The target is small ribosomal subunit protein bS16 from Natranaerobius thermophilus.

Target sequence: MAVRMRLKRMGAKKQPSYRIVVADVRAPRDGRFIEELGHYNPTTEPVTLEINEEKAKKWLQEGAKPSQKVRSLLTQAGVVEK

Starting minibinder sequence: GHEFEDDDEEGSDESRLLDFMLKANLFRLRARRGEPDRRRFRILVSQARSFERMGLLSAEVVNRIIRSLRRALQ

A model of the two together, with the target as the first chain:
């Protein structure tokens, strides 16, 4: 079973907000996910970025591959290097 | 990185919007370290207004983003 870390869109049409989730690679982008790692709301002041570091590190160790966007968020949150 | 590890549509409006938001936050972080870049600020403002015109961001959200970018320049 191959798993990925993805952003799932949650916000209103002109007010984007996202969940950070672990999902099976075969699952539709807007389908069910295995576990939620956090959320990202870029429209708040200050920007809301909340990541469960323990869950994120666990899934990374188990080989979950973050998308480019999720990797950037993990870096900004200090969960991963650079 | 792996070139096949992208779970969003490359080149989609959503992907471009996410890229913009990530860049805006990086700009704010760098500006707070005393490294503001006025050229980058102007580009980000132009991009925010473009997303508003496309209907991807509300005027309220765009105004908030621009205000936060300007504040980071201080």
């Amino acid at each position: 079973m191959a798993v990925r870390m993805r952003l799932k869109r949650m916000g209103a049409k002109k007010q984007p907000s996202y969940r950070i989730v672990v999902a099976d690679v075969r699952a539709p982008r807007d389908g069910r996910f295995i576990e939620e790692l956090g959320h990202y709301n870029p429209t708040t002041e200050p920007v809301t970025l909340e990541i469960n570091e323990e869950k994120a590190k666990k899934w990374l160790q188990e080989g979950a591959k973050p998308s480019q966007k999720v990797r950037s968020l993990l870096t900004q949150a200090g969960v991963v290097e650079k | 990185g792996h070139e096949f590890e992208d779970d969003d549509e490359e080149g989609s409006d959503e992907s471009r919007l996410l890229d913009f938001m990530l860049k805006a936050n990086l700009f704010r972080l760098r500006a707070r370290r005393g490294e503001p870049d006025r050229r980058r600020f102007r580009i980000l403002v132009s991009q925010a207004r473009s997303f508003e015109r496309m209907g991807l961001l509300s005027a309220e959200v765009v105004n908030r983003i621009i205000r936060s970018l300007r504040r980071a320049l201080q």

All structures and outcomes here are computed predictions, untested by experiment.

## Round 1: M21F

Met21, in the binder's first helix, rests against target Pro42. With M21F, predicted affinity rises over the starting design, and this variant becomes the incumbent. Phe21 reaches target Pro16 as well as Pro42, suggesting that a broad ring covers this nonpolar patch better. The gain comes despite binder Leu17 leaving target Pro16 and binder Asp7 losing its Arg6 contact and Ser67 hydrogen bond on the target.

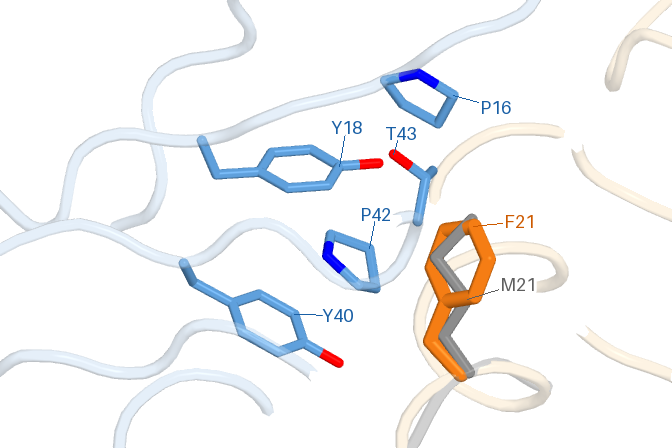
M21F beside target Pro16, Tyr18, Tyr40, Pro42 and Thr43, with the old side chain gray, the new one orange and target residues blue. Dashes in these pictures mark polar contacts in a single prediction; the text goes by what most predictions agree on, which may be fewer bonds.

## Round 2: F4Q and S68K

Binder Phe4, in the N-terminal loop, lies against target Arg29, while Ser68 in helix 3 grazes target Glu45. Together the substitutions send predicted binding downward, and both are dropped. Gln4 has no lasting contact, though Lys68 gains a salt bridge to target Glu45 and a hydrogen bond to the Thr44 backbone. Losing the aromatic contact may outweigh these additions, but neither change is tested alone.

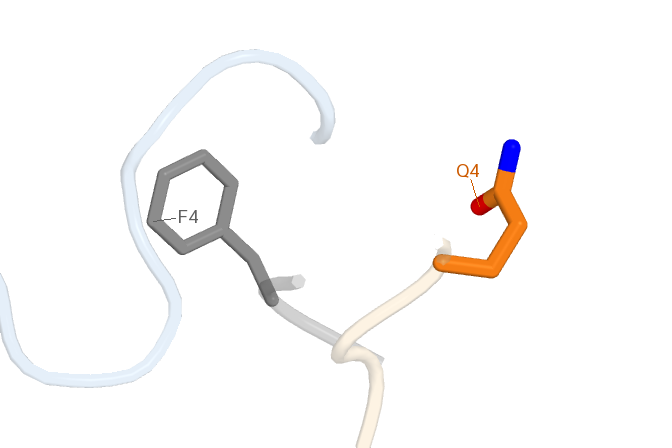
F4Q, with the old binder overlaid on the new pose and no target residue near enough to draw.

## Round 3: L18I

Leu18 in binder helix 1 nestles among target Leu7, Tyr18 and Lys69. L18I makes no appreciable difference to modelled binding, so leucine stays. Isoleucine meets the same residues, which suggests the site accepts either branching pattern at this size.

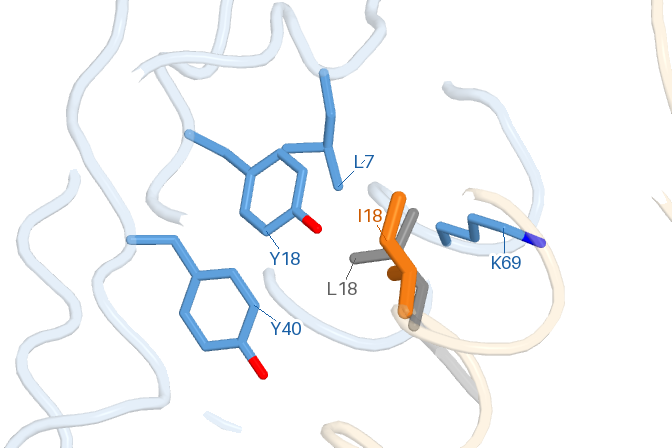
L18I with target Leu7, Tyr18, Tyr40 and Lys69.

## Round 4: V61Q

Val61 in binder helix 3 sits against target Gln15 and Thr43. Carrying V61Q, the binder is predicted to be far weaker than the incumbent, which stands.

Gln61 trades that packing for a hydrogen bond to the backbone of target Lys14. Binder Ser58 loses its own backbone bond to Lys14, and binder Arg64 loses its bond to the backbone of target Thr43. The longer polar side chain probably disrupts a close fit, and added packing by binder Leu17 and Phe21 does not compensate.

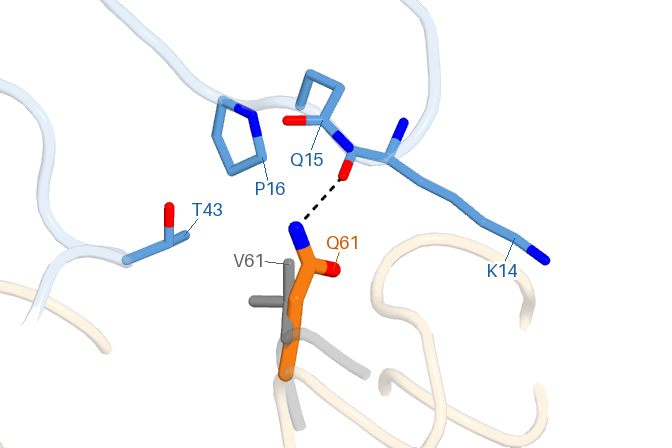
V61Q with target Lys14, Gln15, Pro16 and Thr43.

## Round 5: N25I and L57A

Binder Asn25, in helix 1, hydrogen-bonds to target Gln76, and Leu57, in the loop before helix 3, covers target Pro16. Predicted affinity decreases with this pair, and neither is kept.

Ile25 lies against target Tyr40, Val47 and Gln76 without the hydrogen bond, while Ala57 leaves Pro16 and only brushes target Lys14. Either loss could be responsible. New hydrogen bonds from binder Ser58 and Ser68 to target Gln15 and Glu45, respectively, are apparently not enough.

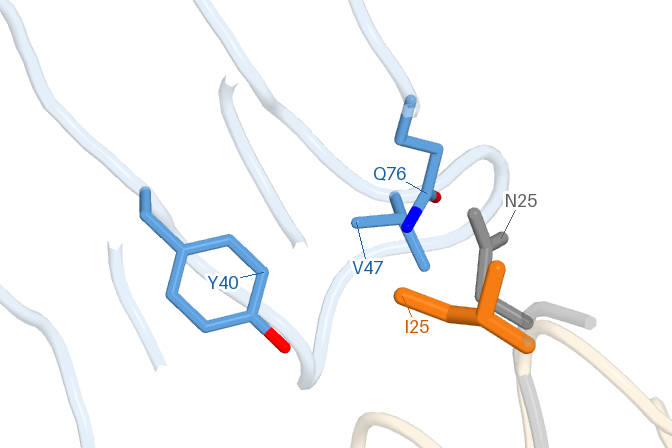
N25I with target Tyr40, Val47 and Gln76.

## Round 6: D7P and D8F

Binder loop residues Asp7 and Asp8 skim target Ser67 and Lys69, respectively. Computed binding moves in no clear direction, and the incumbent remains. Both new side chains only graze target Leu7, perhaps too lightly to benefit from being nonpolar.

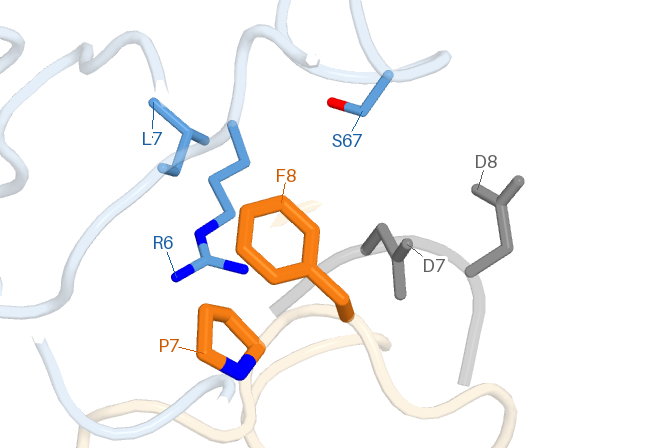
D8F and D7P near target Arg6, Leu7 and Ser67, with the old binder overlaid on the new pose.

## Round 7: G1P and N25D

Binder Gly1 has no stable contact with the target, and Asn25 hydrogen-bonds to target Gln76. These substitutions make the design bind better in the prediction, and both join M21F in the new incumbent.

Asp25 hydrogen-bonds to target Tyr40 as well as Gln76, and binder Phe21 now also meets target Tyr18 and Tyr40. A carboxylate can accept hydrogen bonds from both a tyrosine hydroxyl and a glutamine amide. Since Pro1 finds no partner, Asp25 is the likelier cause, although it is not tested alone.

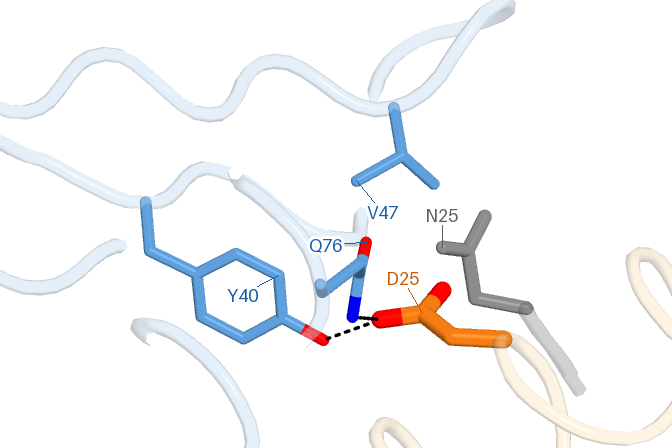
N25D with target Tyr40, Val47 and Gln76.

## Round 8: S15G and R30A

In binder helix 1, Ser15 hydrogen-bonds to target Lys69, and Arg30 has no regular partner on the target. With both replaced, the binder is expected to hold about as well as the incumbent, which stays. Gly15 loses the hydrogen bond and Ala30 remains unengaged. The bond may be dispensable because binder Asp19 already forms a salt bridge with Lys69.

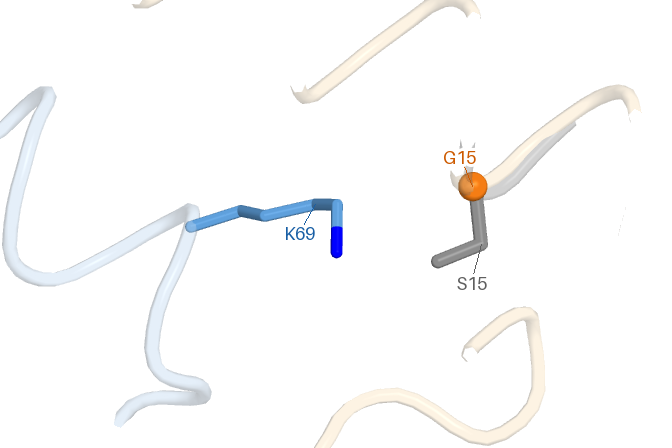
S15G with target Lys69.

## Round 9: L56Y and L57Q

Binder Leu56 lightly touches target Lys14 and Pro16, while its neighbour Leu57 rests on Pro16. Predicted affinity falls steeply after these substitutions, and they are discarded.

Tyr56 merely skims target Lys13 and Lys14, and Gln57 shifts from Pro16 to Lys14. Target Tyr18 also loses its hydrogen bond to binder Glu14 and its packing against binder Glu14 and Phe21. Removing the hydrophobic cover from Pro16 may unsettle the adjoining interface, though the bulky Tyr56 could contribute.

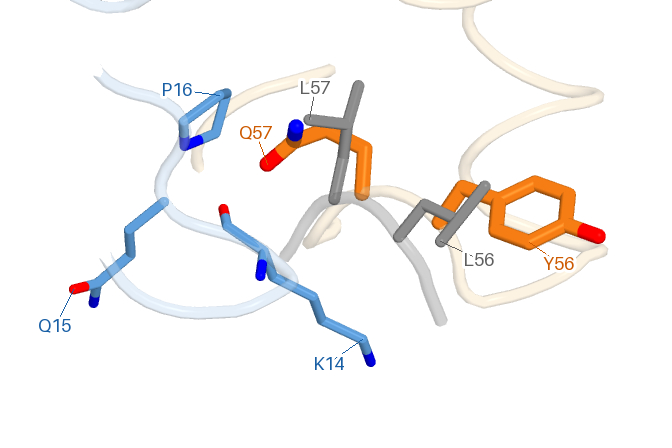
L57Q and L56Y with target Lys14, Gln15 and Pro16.

## Round 10: D25Y and E60Q

Binder Asp25 bridges target Tyr40 and Gln76, while Glu60 in helix 3 just reaches target Gln15. Modelled binding turns sharply downward, so the incumbent holds.

Tyr25 leans on target Val47 and Gln76 but makes neither hydrogen bond, and binder Phe21 loses target Tyr40. Gln60 keeps its faint contact. A large ring in place of a compact acceptor is the more plausible cause, though E60Q cannot be excluded.

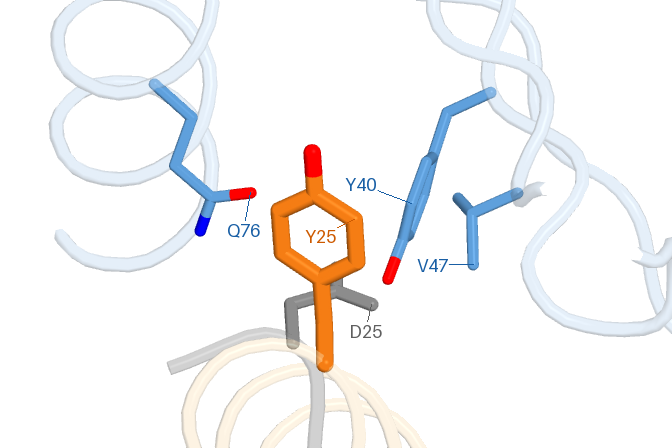
D25Y with target Tyr40, Val47 and Gln76.

## Round 11: D7P

Binder Asp7 makes glancing contact with target Ser67 and Gln68. D7P alone leaves predicted binding much the same and is not adopted. Pro7 settles against target Leu7 and Tyr18, binder Phe4 meets target Arg9 and Lys13, and binder Asp6 meets target Arg29. Binder Leu22 loses target Ser72. The contacts do not explain why the extra packing brings no benefit.

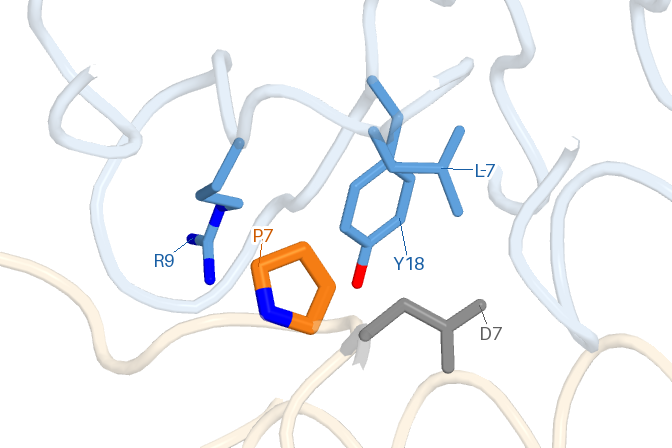
D7P near target Leu7, Arg9 and Tyr18, with the old binder overlaid on the new pose.

## Round 12: H2P and D7P

Binder His2 has no persistent target contact, and Asp7 again starts at the fringe of target Ser67 and Gln68. Carrying both prolines, the binder is predicted to match the incumbent, which is retained. Pro2 stays free and the contacts shift as with D7P alone, so H2P appears to add nothing.

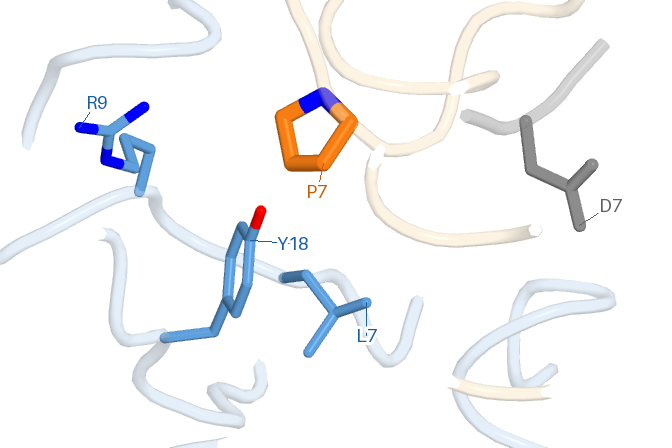
D7P beside target Leu7, Arg9 and Tyr18, with the old binder superimposed on the new pose.

## Round 13: L56A

Binder Leu56 sits at the edge of target Lys14 and Pro16. Predicted affinity is maintained after L56A, and the incumbent is unchanged. Ala56 brushes those residues and target Lys13, suggesting that leucine's bulk does little here.

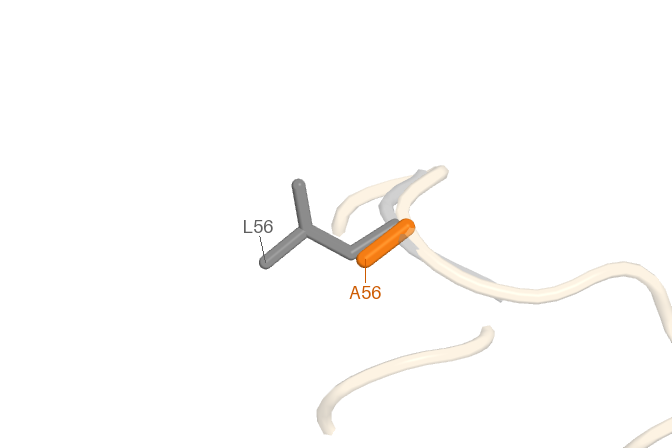
L56A, with no target residue close enough to show.

## Round 14: D8E

Binder Asp8 grazes target Arg29 and Ser67. D8E moves computed binding neither up nor down and is set aside. Glu8 grazes target Arg29 and Lys69, and binder Arg64 gains contact with target Thr44. The longer acid forms no salt bridge, which may be why its reach does not help.

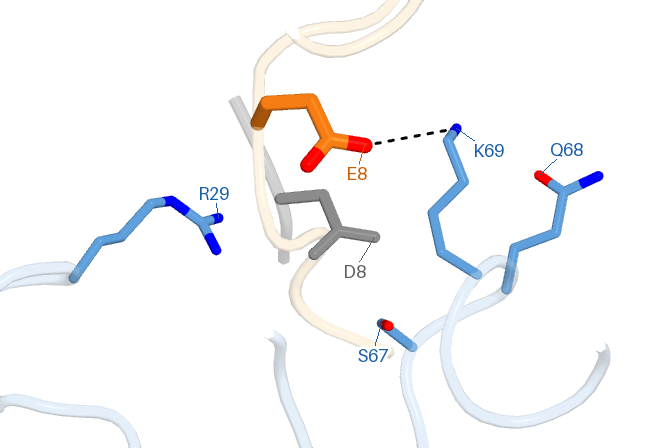
D8E with target Arg29, Ser67, Gln68 and Lys69.

## Round 15: E9N

Glu9, in the binder's N-terminal loop, lies against target Arg29. E9N makes the design bind no differently in the prediction, so glutamate stays. Asn9 scarcely reaches Arg29, and binder Arg64 again picks up target Thr44. Neither charge nor packing at position 9 seems essential.

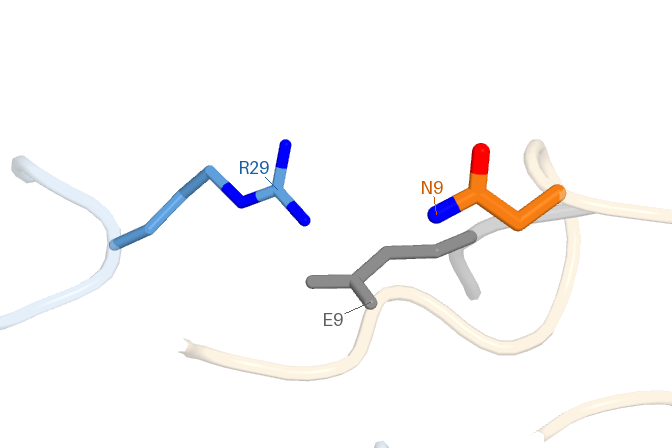
E9N with target Arg29.

## Round 16: R38Y and L56A

Arg38 in binder helix 2 has no steady partner on the target, and Leu56 skirts target Lys14 and Pro16. With this pair, the binder is expected to be about as strong as the incumbent, and neither is carried forward. Tyr38 stays unengaged and Ala56 keeps the light contacts, consistent with both positions being peripheral.

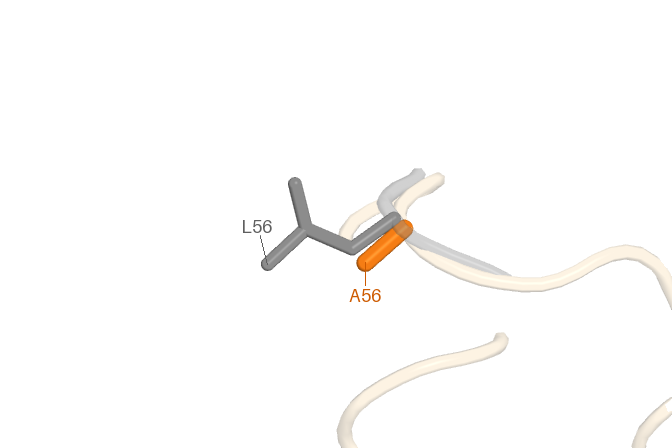
L56A, with no target residue within drawing range.

## Round 17: L56V

Binder Leu56, only loosely in touch with target Lys14 and Pro16, becomes valine. Predicted affinity holds level, and the incumbent stays. Val56 brushes only Lys14, again suggesting that a smaller side chain costs little here.

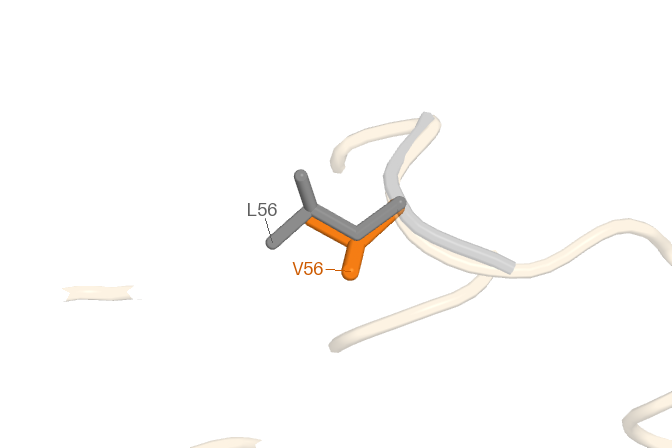
L56V, with no target residue near enough to appear.

## The resulting design

The best design carries G1P, M21F and N25D. It is predicted to bind far better than the starting design, with a confidently modelled interface.

Final sequence: PHEFEDDDEEGSDESRLLDFFLKADLFRLRARRGEPDRRRFRILVSQARSFERMGLLSAEVVNRIIRSLRRALQ

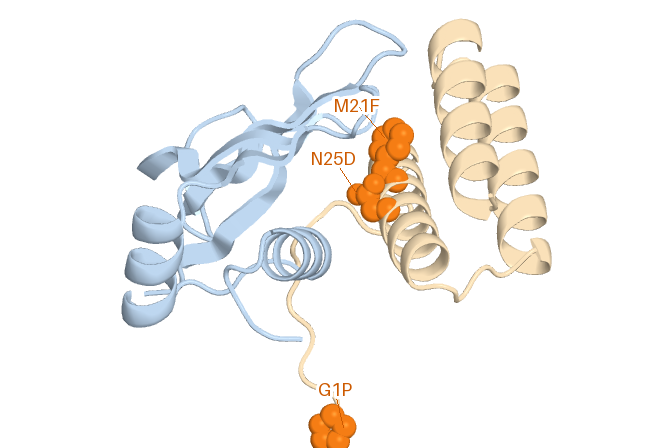
The whole final complex, with the target pale blue, the binder pale orange and side chains that differ from the start as orange spheres.

## What the target wants

The predictions favor a hydrophobic face on binder helix 1. Position 21 prefers phenylalanine to methionine, its ring lying against target Pro16, Tyr18, Tyr40 and Pro42. Position 18 accepts leucine or isoleucine, and Leu22, never varied, meets target Lys69, Ser72 and Leu73. At position 25, paired substitutions point to a short hydrogen-bond acceptor, preferably aspartate, for target Tyr40 and Gln76.

Beside this helix, they favor compact nonpolar Val61 against target Gln15 and Thr43, and probably hydrophobic Leu57 on target Pro16. Binder Ser58 and Arg64 hydrogen-bond to the target backbone nearby. Binder Glu14, Asp19 and Arg71 form salt bridges with target Arg9, Lys69 and Glu45, respectively, though their individual worth is untested.

The predictions argue against glutamine at binder position 61 and, less certainly, against isoleucine or tyrosine at 25 and alanine or glutamine at 57. Phe4 is safer left in place. The substitutions tried at 2, 7, 8, 9, 15, 30 and 38, and smaller residues at 56, leave predicted binding about the same. Extra peripheral contacts appear to be worth less than preserving the central packing and the hydrogen bonds around it.